# Minibinder mutations against a transposase IS200-like domain-containing protein

The target is a transposase IS200-like domain-containing protein from Planctomycetes bacterium RBG_13_46_10.

Target sequence: MLGYMITFTTYGTWLQGDERGYVKNGTIYPENESLKQTNKQLQLQDEIRLSRAQQKVVRDAIIKEAHLLGQRILALSVNATHIHIVAENNSKPISNIVAYYKKAARLALKSIGHEGKIWTKGYDKRFCFDRALLERRIRYVQRQNPI

Starting binder: DESLSDFLLDLMDELRRHPGNARRIAEQNEARIRRLFRRQFGAGDSESVFESDWSDFWSQLMDLADEIRRRAQ

Here is the predicted structure of the unmutated complex.
Amino acid sequence: MLGYMITFTTYGTWLQGDERGYVKNGTIYPENESLKQTNKQLQLQDEIRLSRAQQKVVRDAIIKEAHLLGQRILALSVNATHIHIVAENNSKPISNIVAYYKKAARLALKSIGHEGKIWTKGYDKRFCFDRALLERRIRYVQRQNPI
Amino acid sequence: DESLSDFLLDLMDELRRHPGNARRIAEQNEARIRRLFRRQFGAGDSESVFESDWSDFWSQLMDLADEIRRRAQ
Repeated sequence: MLGYMITFTTYGTWLQGDERGYVKNGTIYPENESLKQTNKQLQLQDEIRLSRAQQKVVRDAIIKEAHLLGQRILALSVNATHIHIVAENNSKPISNIVAYYKKAARLALKSIGHEGKIWTKGYDKRFCFDRALLERRIRYVQRQNPI
Repeated sequence: DESLSDFLLDLMDELRRHPGNARRIAEQNEARIRRLFRRQFGAGDSESVFESDWSDFWSQLMDLADEIRRRAQ
């Protein structure tokens, strides 16, 4: 396993299996019960969309946090509602790494006046078991790259 | 030391050479893969976090093994 892809999203959207692009009672895709439970919580808040300026702040914060974590990011996409990170393996648990990225982004947005929670509690992770799978994920994220 | 990455690259090659047995070959190596996975990611704070990551990893490896079998026939 060479690395992984992390995806997390703003409130009012959802993770993994959201290829169809909607949230219904926070539950859309039965194939991942952990993400399903996380997505149910999205119905508790208004939809949050990052402005282009906020997207740039989030991107920069994630890059800085990756250096602090000692993690090599291979591809990064930040859009109004989703963050995609393809990264090499790191010794820290993936859920802890995601928590660090979410915190860094939240604090950076706070520093420019955006208060409150932004990210859903859950995330998606996809392991890249060989080079072909890793390169496929890198290309996927690069195609998503509005910034 | 044997790394998770090196072992899995060799394992993936083996699965693709024997696609009809891909799941069985992966399952026969579960204990070794789990030990290597723990070495790679197990420096974390809690066993419950490790078990969650391991469960996701193992499920995805099993799905991939099944896909390797299906693509071969």

All structures, and all effects of mutations on binding, are computed rather than measured.

## The target's Lys125 to Asp130 stretch

The first candidate carries Asp53Glu + Leu61Val, both in binder helix 3. Asp53 hydrogen-bonds to the backbone of target Ile94 and forms a salt bridge with target Lys125, while Leu61 rests against target Phe129. The pair is expected to reduce affinity, so the starting design remains the parent, the best design so far. Glu53 keeps the salt bridge but loses the hydrogen bond, and Val61 still reaches Phe129. Either the longer acid or the shorter, β-branched valine may fit less well.

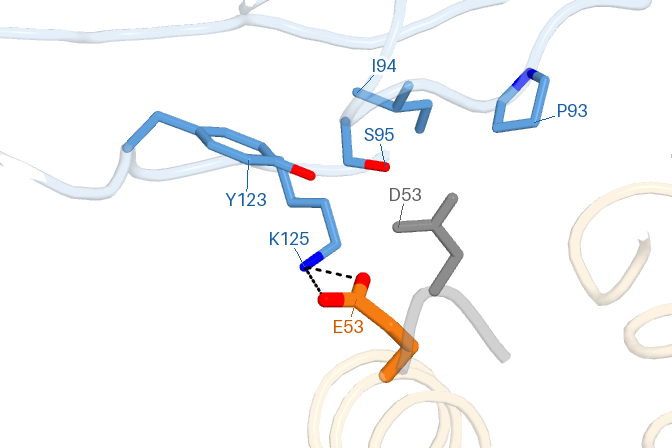
Asp53Glu near target Ile94 and Lys125, with the old side chain in gray, the new one in orange and target residues in blue. Dashes in these pictures mark polar contacts in a single prediction; the discussion ignores those that don't recur across predictions.

Arg16Phe + Leu61Val repeats the valine and replaces a helix 1 arginine that pairs with target Asp130. Binding is predicted to diminish sharply, and the candidate is dropped. It cannot be placed reliably on the target, so the cause is uncertain, although phenylalanine offers the aspartate no complementary charge.

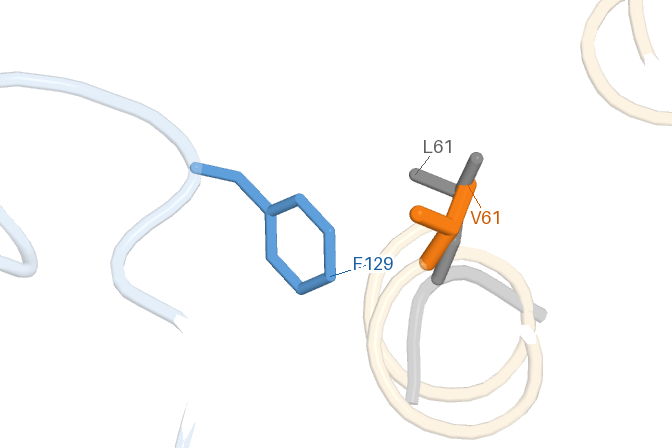
Leu61Val beside target Phe129, with the variant superposed on the parent's pose.

## The target's N terminus and Asn89 loop

Leu8Met + Leu9Phe alters helix 1, where Leu8 contacts target Met1 and Leu9 contacts target Leu2 and Asp130. Affinity is expected to stay about the same, and the parent stands. Met8 reaches target Leu2 and Phe129 while Phe9 only grazes Phe129, so gains and losses may cancel.

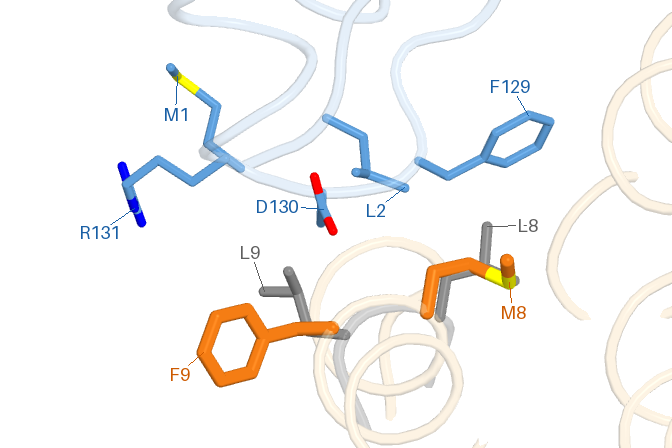
Leu8Met + Leu9Phe near target Met1, Leu2 and Phe129.

In Ser5Pro + Gln40Phe, the helix 1 serine hydrogen-bonds to the backbone of target Met1, and the helix 2 glutamine lies against target Asn89. The combination is predicted to boost binding and becomes the parent. Pro5 forms a main-chain hydrogen bond with Met1, Phe40 spreads across target Asn89, Asn90 and Ser91, and binder Phe41 gains contact with target Phe127. The ring plausibly covers more of the loop, and proline may steady the start of helix 1, but their contributions are not separated.

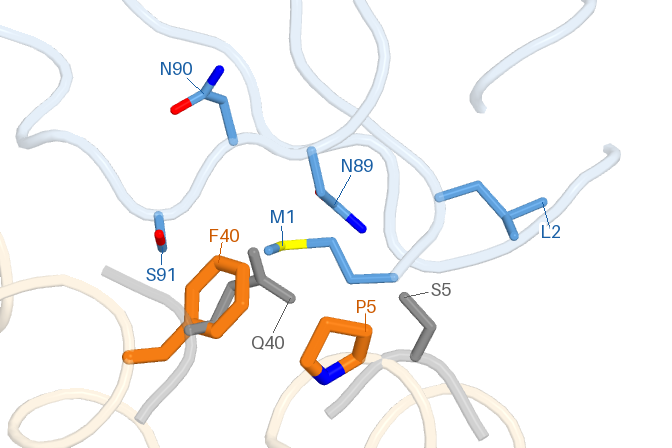
Ser5Pro + Gln40Phe with target Met1, Asn89, Asn90 and Ser91.

Leu4Ile + Phe40Tyr changes a helix 1 residue that just brushes target Met1, together with the ring covering the Asn89 loop. A large reduction in affinity is expected, and neither mutation is kept. Ile4 contacts target Met1 and Leu2, while Tyr40 contacts Met1 and Asn89 but leaves Asn90 and Ser91. Binder Pro5 loses its hydrogen bond and binder Phe41 leaves target Ile94, suggesting that the new contacts displace better ones.

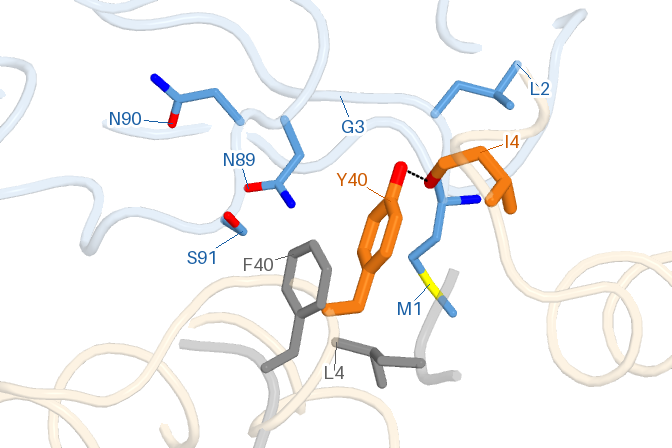
Leu4Ile + Phe40Tyr near target Met1, Leu2 and Asn89.

Pro5Leu + Arg16His replaces the helix 1 residues that bond to the main chain of target Met1 and pair with target Asp130. This candidate is predicted to diminish binding greatly and is set aside. Leu5 touches target Leu2 without the Met1 bond, and His16 hardly reaches Asp130. Weakened anchoring at both ends of the helix is a possible explanation.

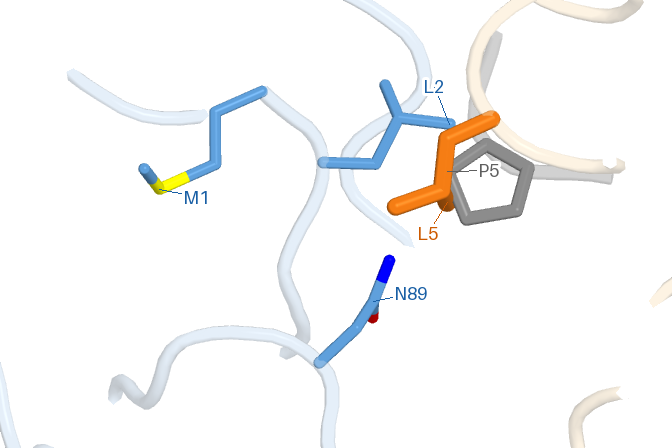
Pro5Leu near target Met1, Leu2 and Asn89.

## Helix 3 and its neighbors around target Phe127 and Phe129

Gln60Lys + Arg71Gln lies in helix 3. Gln60 hydrogen-bonds to the backbone of target Lys125 and Phe127 and contacts target Arg126 and Phe129, whereas Arg71 has no stable partner. Affinity is expected to fall steeply, leaving the parent in place. No dependable complex emerges. Lys60 is the likelier cause, since it cannot both donate and accept hydrogen bonds as an amide does, and it brings positive charge toward a basic strand.

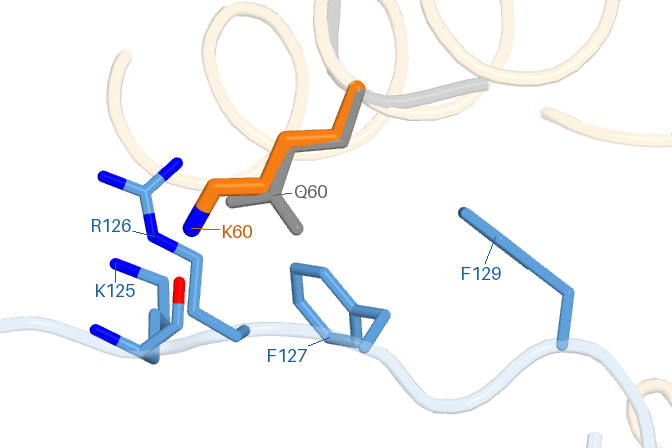
Gln60Lys beside target Lys125, Arg126, Phe127 and Phe129, with the variant superposed on the parent's pose.

Pro5Val + Leu61Val changes the binder's contacts with target Met1 and Phe129. The pair is predicted to diminish binding severely and is discarded. The binding mode becomes uncertain, so contacts offer no explanation. Every candidate containing Val61 has fared poorly, though always with a second mutation.

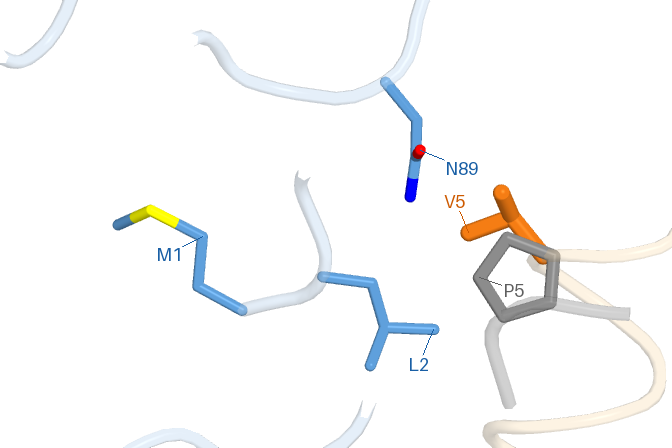
Pro5Val near target Met1, Leu2 and Asn89.

Asp45Leu + Leu64His involves Asp45, in the loop before helix 3 and against target Pro93, and Leu64, in helix 3 against target Phe129 and Leu133. These mutations are expected to enhance affinity, and both pass into the new parent. Leu45 retains the Pro93 contact, while His64 retains both hydrophobic partners and adds a hydrogen bond to target Asp130. Binder Pro5 also settles against target Met1 and Asn89. Leucine probably suits the nonpolar proline ring better than a carboxylate does, and histidine may suit a patch that is partly hydrophobic and partly acidic. Either or both could supply the gain.

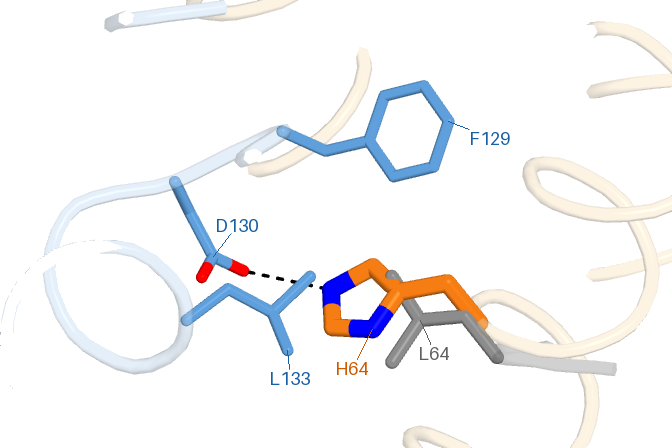
Leu64His with target Phe129, Asp130 and Leu133.

Ala43Asn + Leu61Asp alters a loop alanine at the fringe of target Pro93 and the leucine on target Phe129. Binding is predicted to diminish drastically, so the parent is retained. The model yields no trustworthy arrangement, but burying a carboxylate against an aromatic face is likely to be costly.

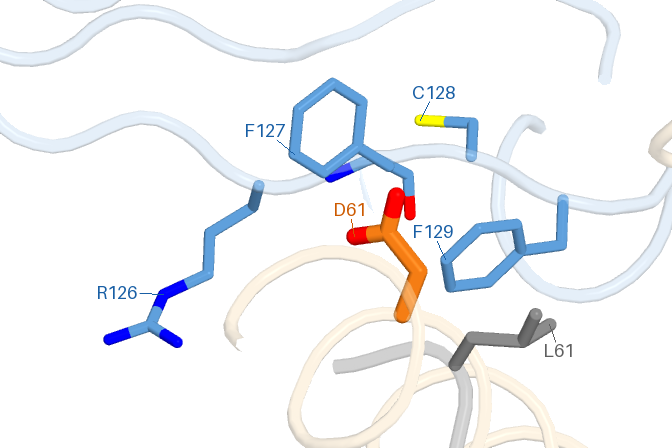
Leu61Asp near target Phe127 and Phe129, with the variant superposed on the parent's pose.

Asp56Thr + Leu61Met replaces a helix 3 salt bridge to target Lys125 and, again, the leucine on Phe129. Little change in affinity is expected, and the candidate is not adopted. Thr56 touches Lys125 without pairing charges, and Met61 maintains the Phe129 contact. A flexible hydrophobic chain seems able to stand in for leucine, and the salt bridge may be dispensable because binder Asp53 also pairs with Lys125.

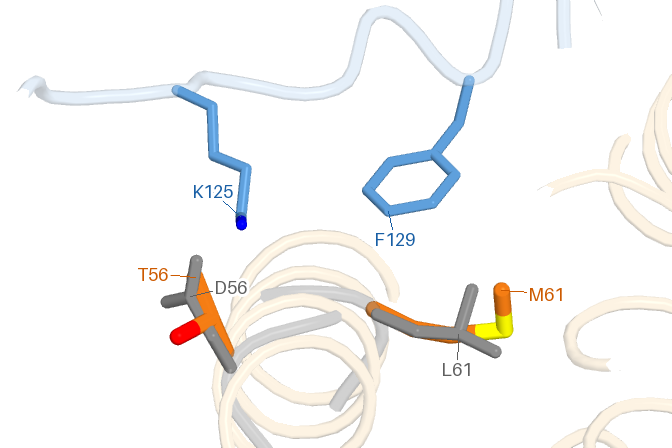
Asp56Thr + Leu61Met with target Lys125 and Phe129.

Phe57Asn + Leu61Phe moves an aromatic ring one turn along helix 3. In the parent, Phe57 lies against target Phe127 and Phe129, and Leu61 shares the latter. The exchange is predicted to diminish binding markedly and is rejected. No well-defined complex results. Asparagine presumably leaves the target's rings poorly covered, and Phe61 may crowd its site.

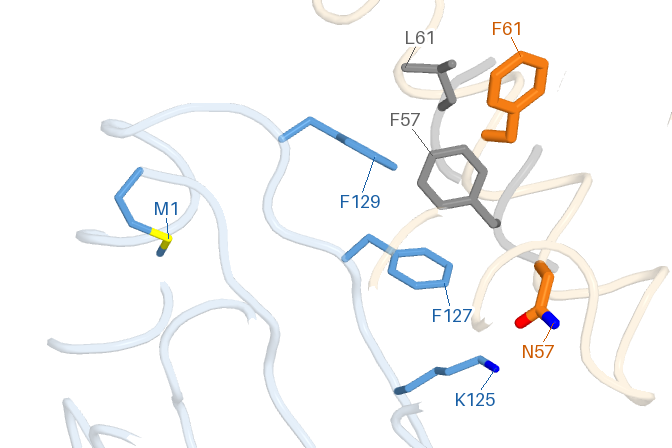
Phe57Asn + Leu61Phe near target Phe127 and Phe129, with the variant superposed on the parent's pose.

## Helices 1 and 2 and the rim of the interface

Pro5Ser + Leu9Met restores the original serine in place of a proline touching target Met1 and Asn89, and changes the leucine beside target Leu2. This is expected to reduce affinity, so the parent stays. Ser5 hydrogen-bonds to both Met1 and Asn89, and Met9 still contacts Leu2. Proline's rigidity and close fit may be worth more than the added polar bonds.

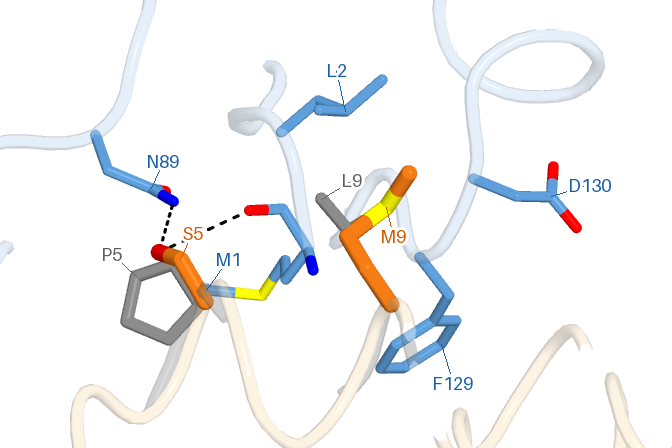
Pro5Ser + Leu9Met near target Met1, Leu2 and Asn89.

Leu9Ala + Arg16His trims the side chain on target Leu2 and replaces the arginine paired with target Asp130. Predicted binding is essentially unchanged, as is the parent. Ala9 only skims target Met1, while His16 hydrogen-bonds to Asp130. Position 9 apparently contributes little. Tolerance of His16 here points to Leu5 in the earlier Pro5Leu + Arg16His loss, although that parent lacked His64, another partner for Asp130.

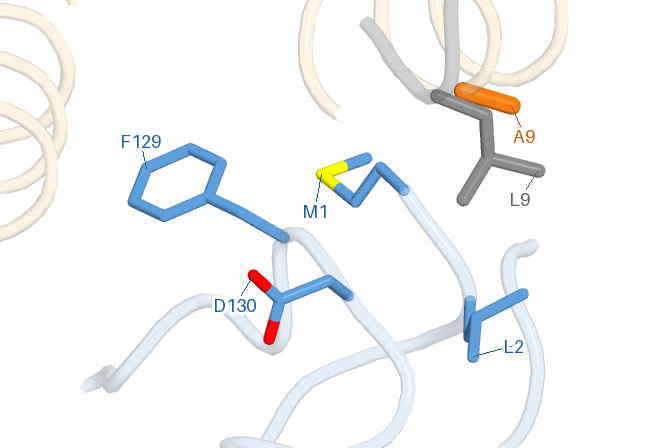
Leu9Ala near target Met1, Leu2 and Asp130.

Phe41Val + Leu45Gln changes a helix 2 ring nestled among target Met1, Tyr4, Ile94 and Phe127, and the loop leucine on target Pro93. Lower affinity is expected, and both mutations are dropped. The binder shifts: Val41 keeps Ile94 and bonds through its backbone to target Ser95, which Gln45 only grazes. These polar bonds probably fail to repay the lost hydrophobic contact.

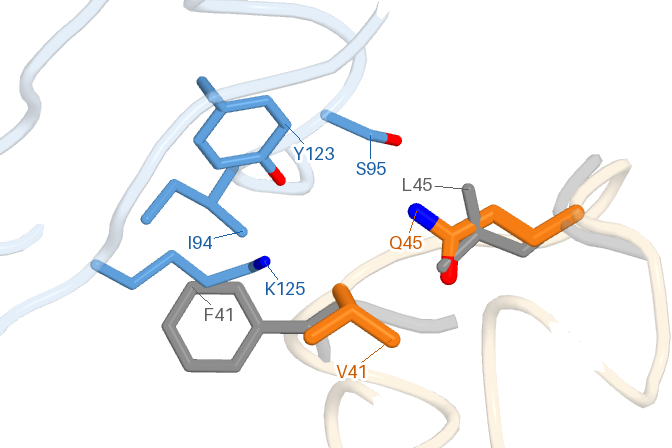
Phe41Val + Leu45Gln near target Ile94 and Ser95, with the parent superposed on the new pose.

Ala43Val + Glu67Lys alters the loop residue at the edge of target Pro93 and a helix 3 glutamate that forms a salt bridge with target Arg136. The pair is predicted to diminish binding substantially and is not retained. Val43 remains marginal, and Lys67 finds no lasting partner. Reversing the charge opposite an arginine is the more evident explanation, though both candidates that replace Ala43 suffer large losses.

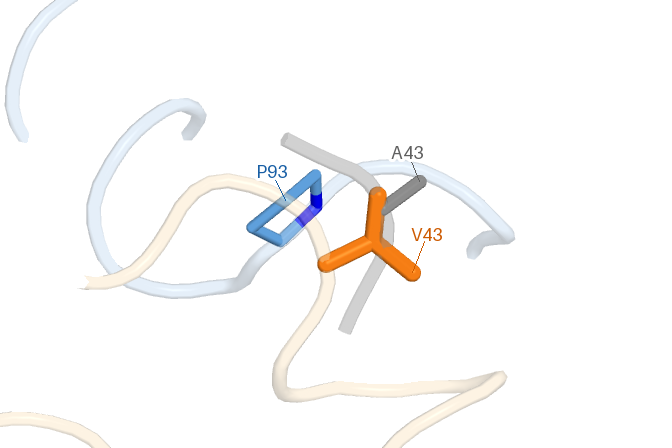
Ala43Val beside target Pro93.

Phe40Leu + Leu61Ile replaces the ring on target Asn89, Asn90 and Ser91 and the leucine on target Phe129. The mutations are expected to reduce affinity, and the parent holds. Ile61 still meets Phe129, but Leu40 disengages, and binder Leu45 leaves target Pro93. The loop may need a broad, flat side chain, and isoleucine's β-branch may add a penalty.

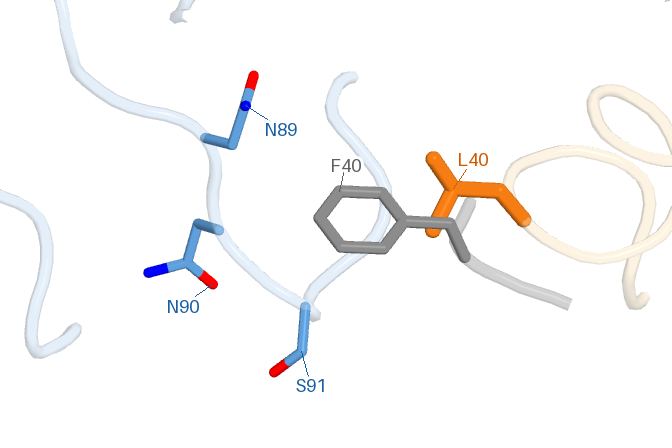
Phe40Leu near target Asn89, Asn90 and Ser91.

Leu8Met + Leu9Ala revisits the helix 1 leucines on target Met1 and Leu2. Binding is predicted to hold steady, and the parent is kept. Met8 contacts Met1 and extends to target Phe129, while Ala9 makes only a glancing contact with Met1. This again suggests that position 9 needs little bulk.

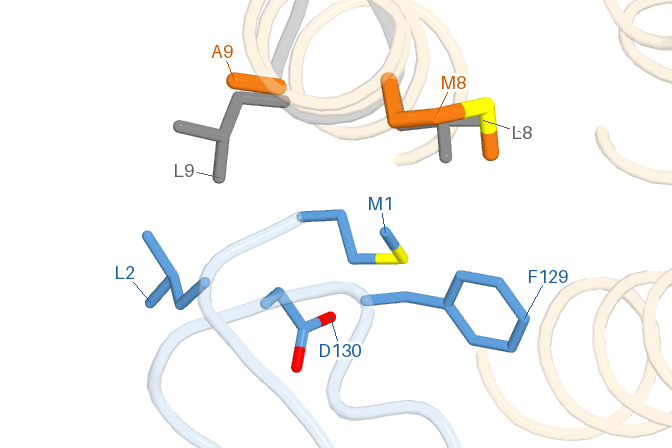
Leu8Met + Leu9Ala near target Met1, Leu2 and Phe129.

Met12Tyr + Phe41Val changes a helix 1 methionine lying against target Phe129 and Asp130, and the helix 2 ring among target Met1, Tyr4, Ile94 and Phe127. Affinity is expected to drop heavily, and the candidate is rejected. Tyr12 makes scant contact, Val41 gives up the ring's partners for backbone bonds to target Ser95, and binder Arg16 loses its salt bridge. The loss exceeds that of the other Val41 candidate, so tyrosine may add a poor fit of its own.

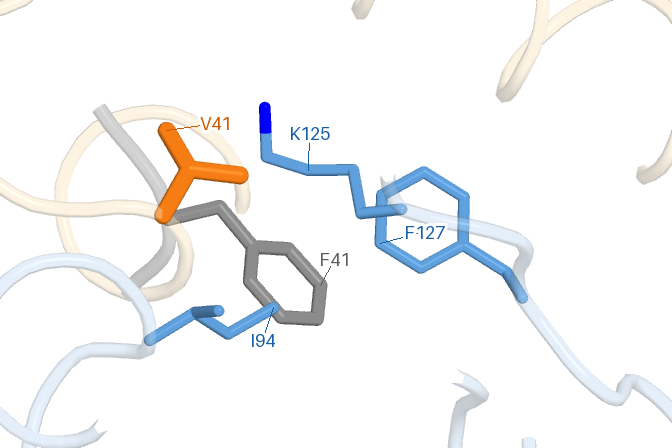
Phe41Val near target Ile94, Lys125 and Phe127, with the parent superposed on the new pose.

## The final complex and the target's preferences

The best design carries Ser5Pro + Gln40Phe + Asp45Leu + Leu64His. Its interface is modelled with confidence, and it is expected to enhance affinity greatly over the starting binder.

Final binder: DESLPDFLLDLMDELRRHPGNARRIAEQNEARIRRLFRRFFGAGLSESVFESDWSDFWSQLMDHADEIRRRAQ

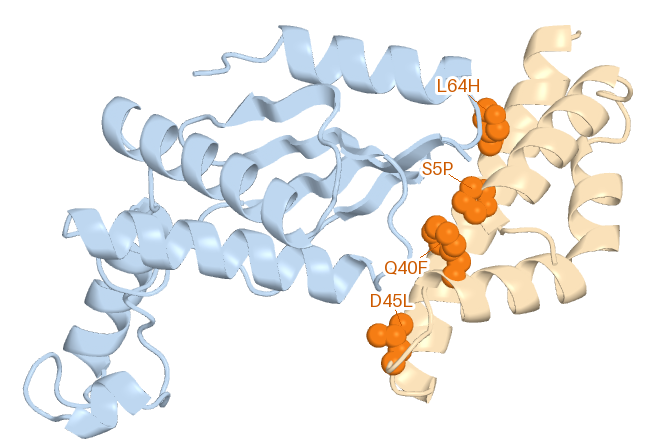
The final complex, with the target in pale blue, the binder in pale orange and side chains that differ from the start as orange spheres.

The predictions favor a hydrophobic center, with binder Phe41 among target Met1, Tyr4, Ile94 and Phe127, Phe57 across target Phe127 and Phe129, and Met12 and either leucine or methionine at position 61 against Phe129. Around it, they favor binder Pro5 at the target's N terminus, Phe40 over the Asn89 loop and Leu45 on Pro93. The preferred polar partners are binder Gln60 for the backbone of target Lys125 and Phe127, Asp53 for Lys125, Glu67 for Arg136, and His64 with arginine or histidine at position 16 for Asp130. Binder positions 8, 9 and 56 appear more permissive.

Because mutations come in pairs, individual preferences remain inferences. On that basis, the predictions argue against replacing binder Pro5, Ala43 or Phe40, shrinking the rings at 41 and 57, and putting tyrosine at 12. They also disfavor β-branched, aromatic or acidic side chains at 61, and lysine at 60 or 67, where the binder faces basic target residues.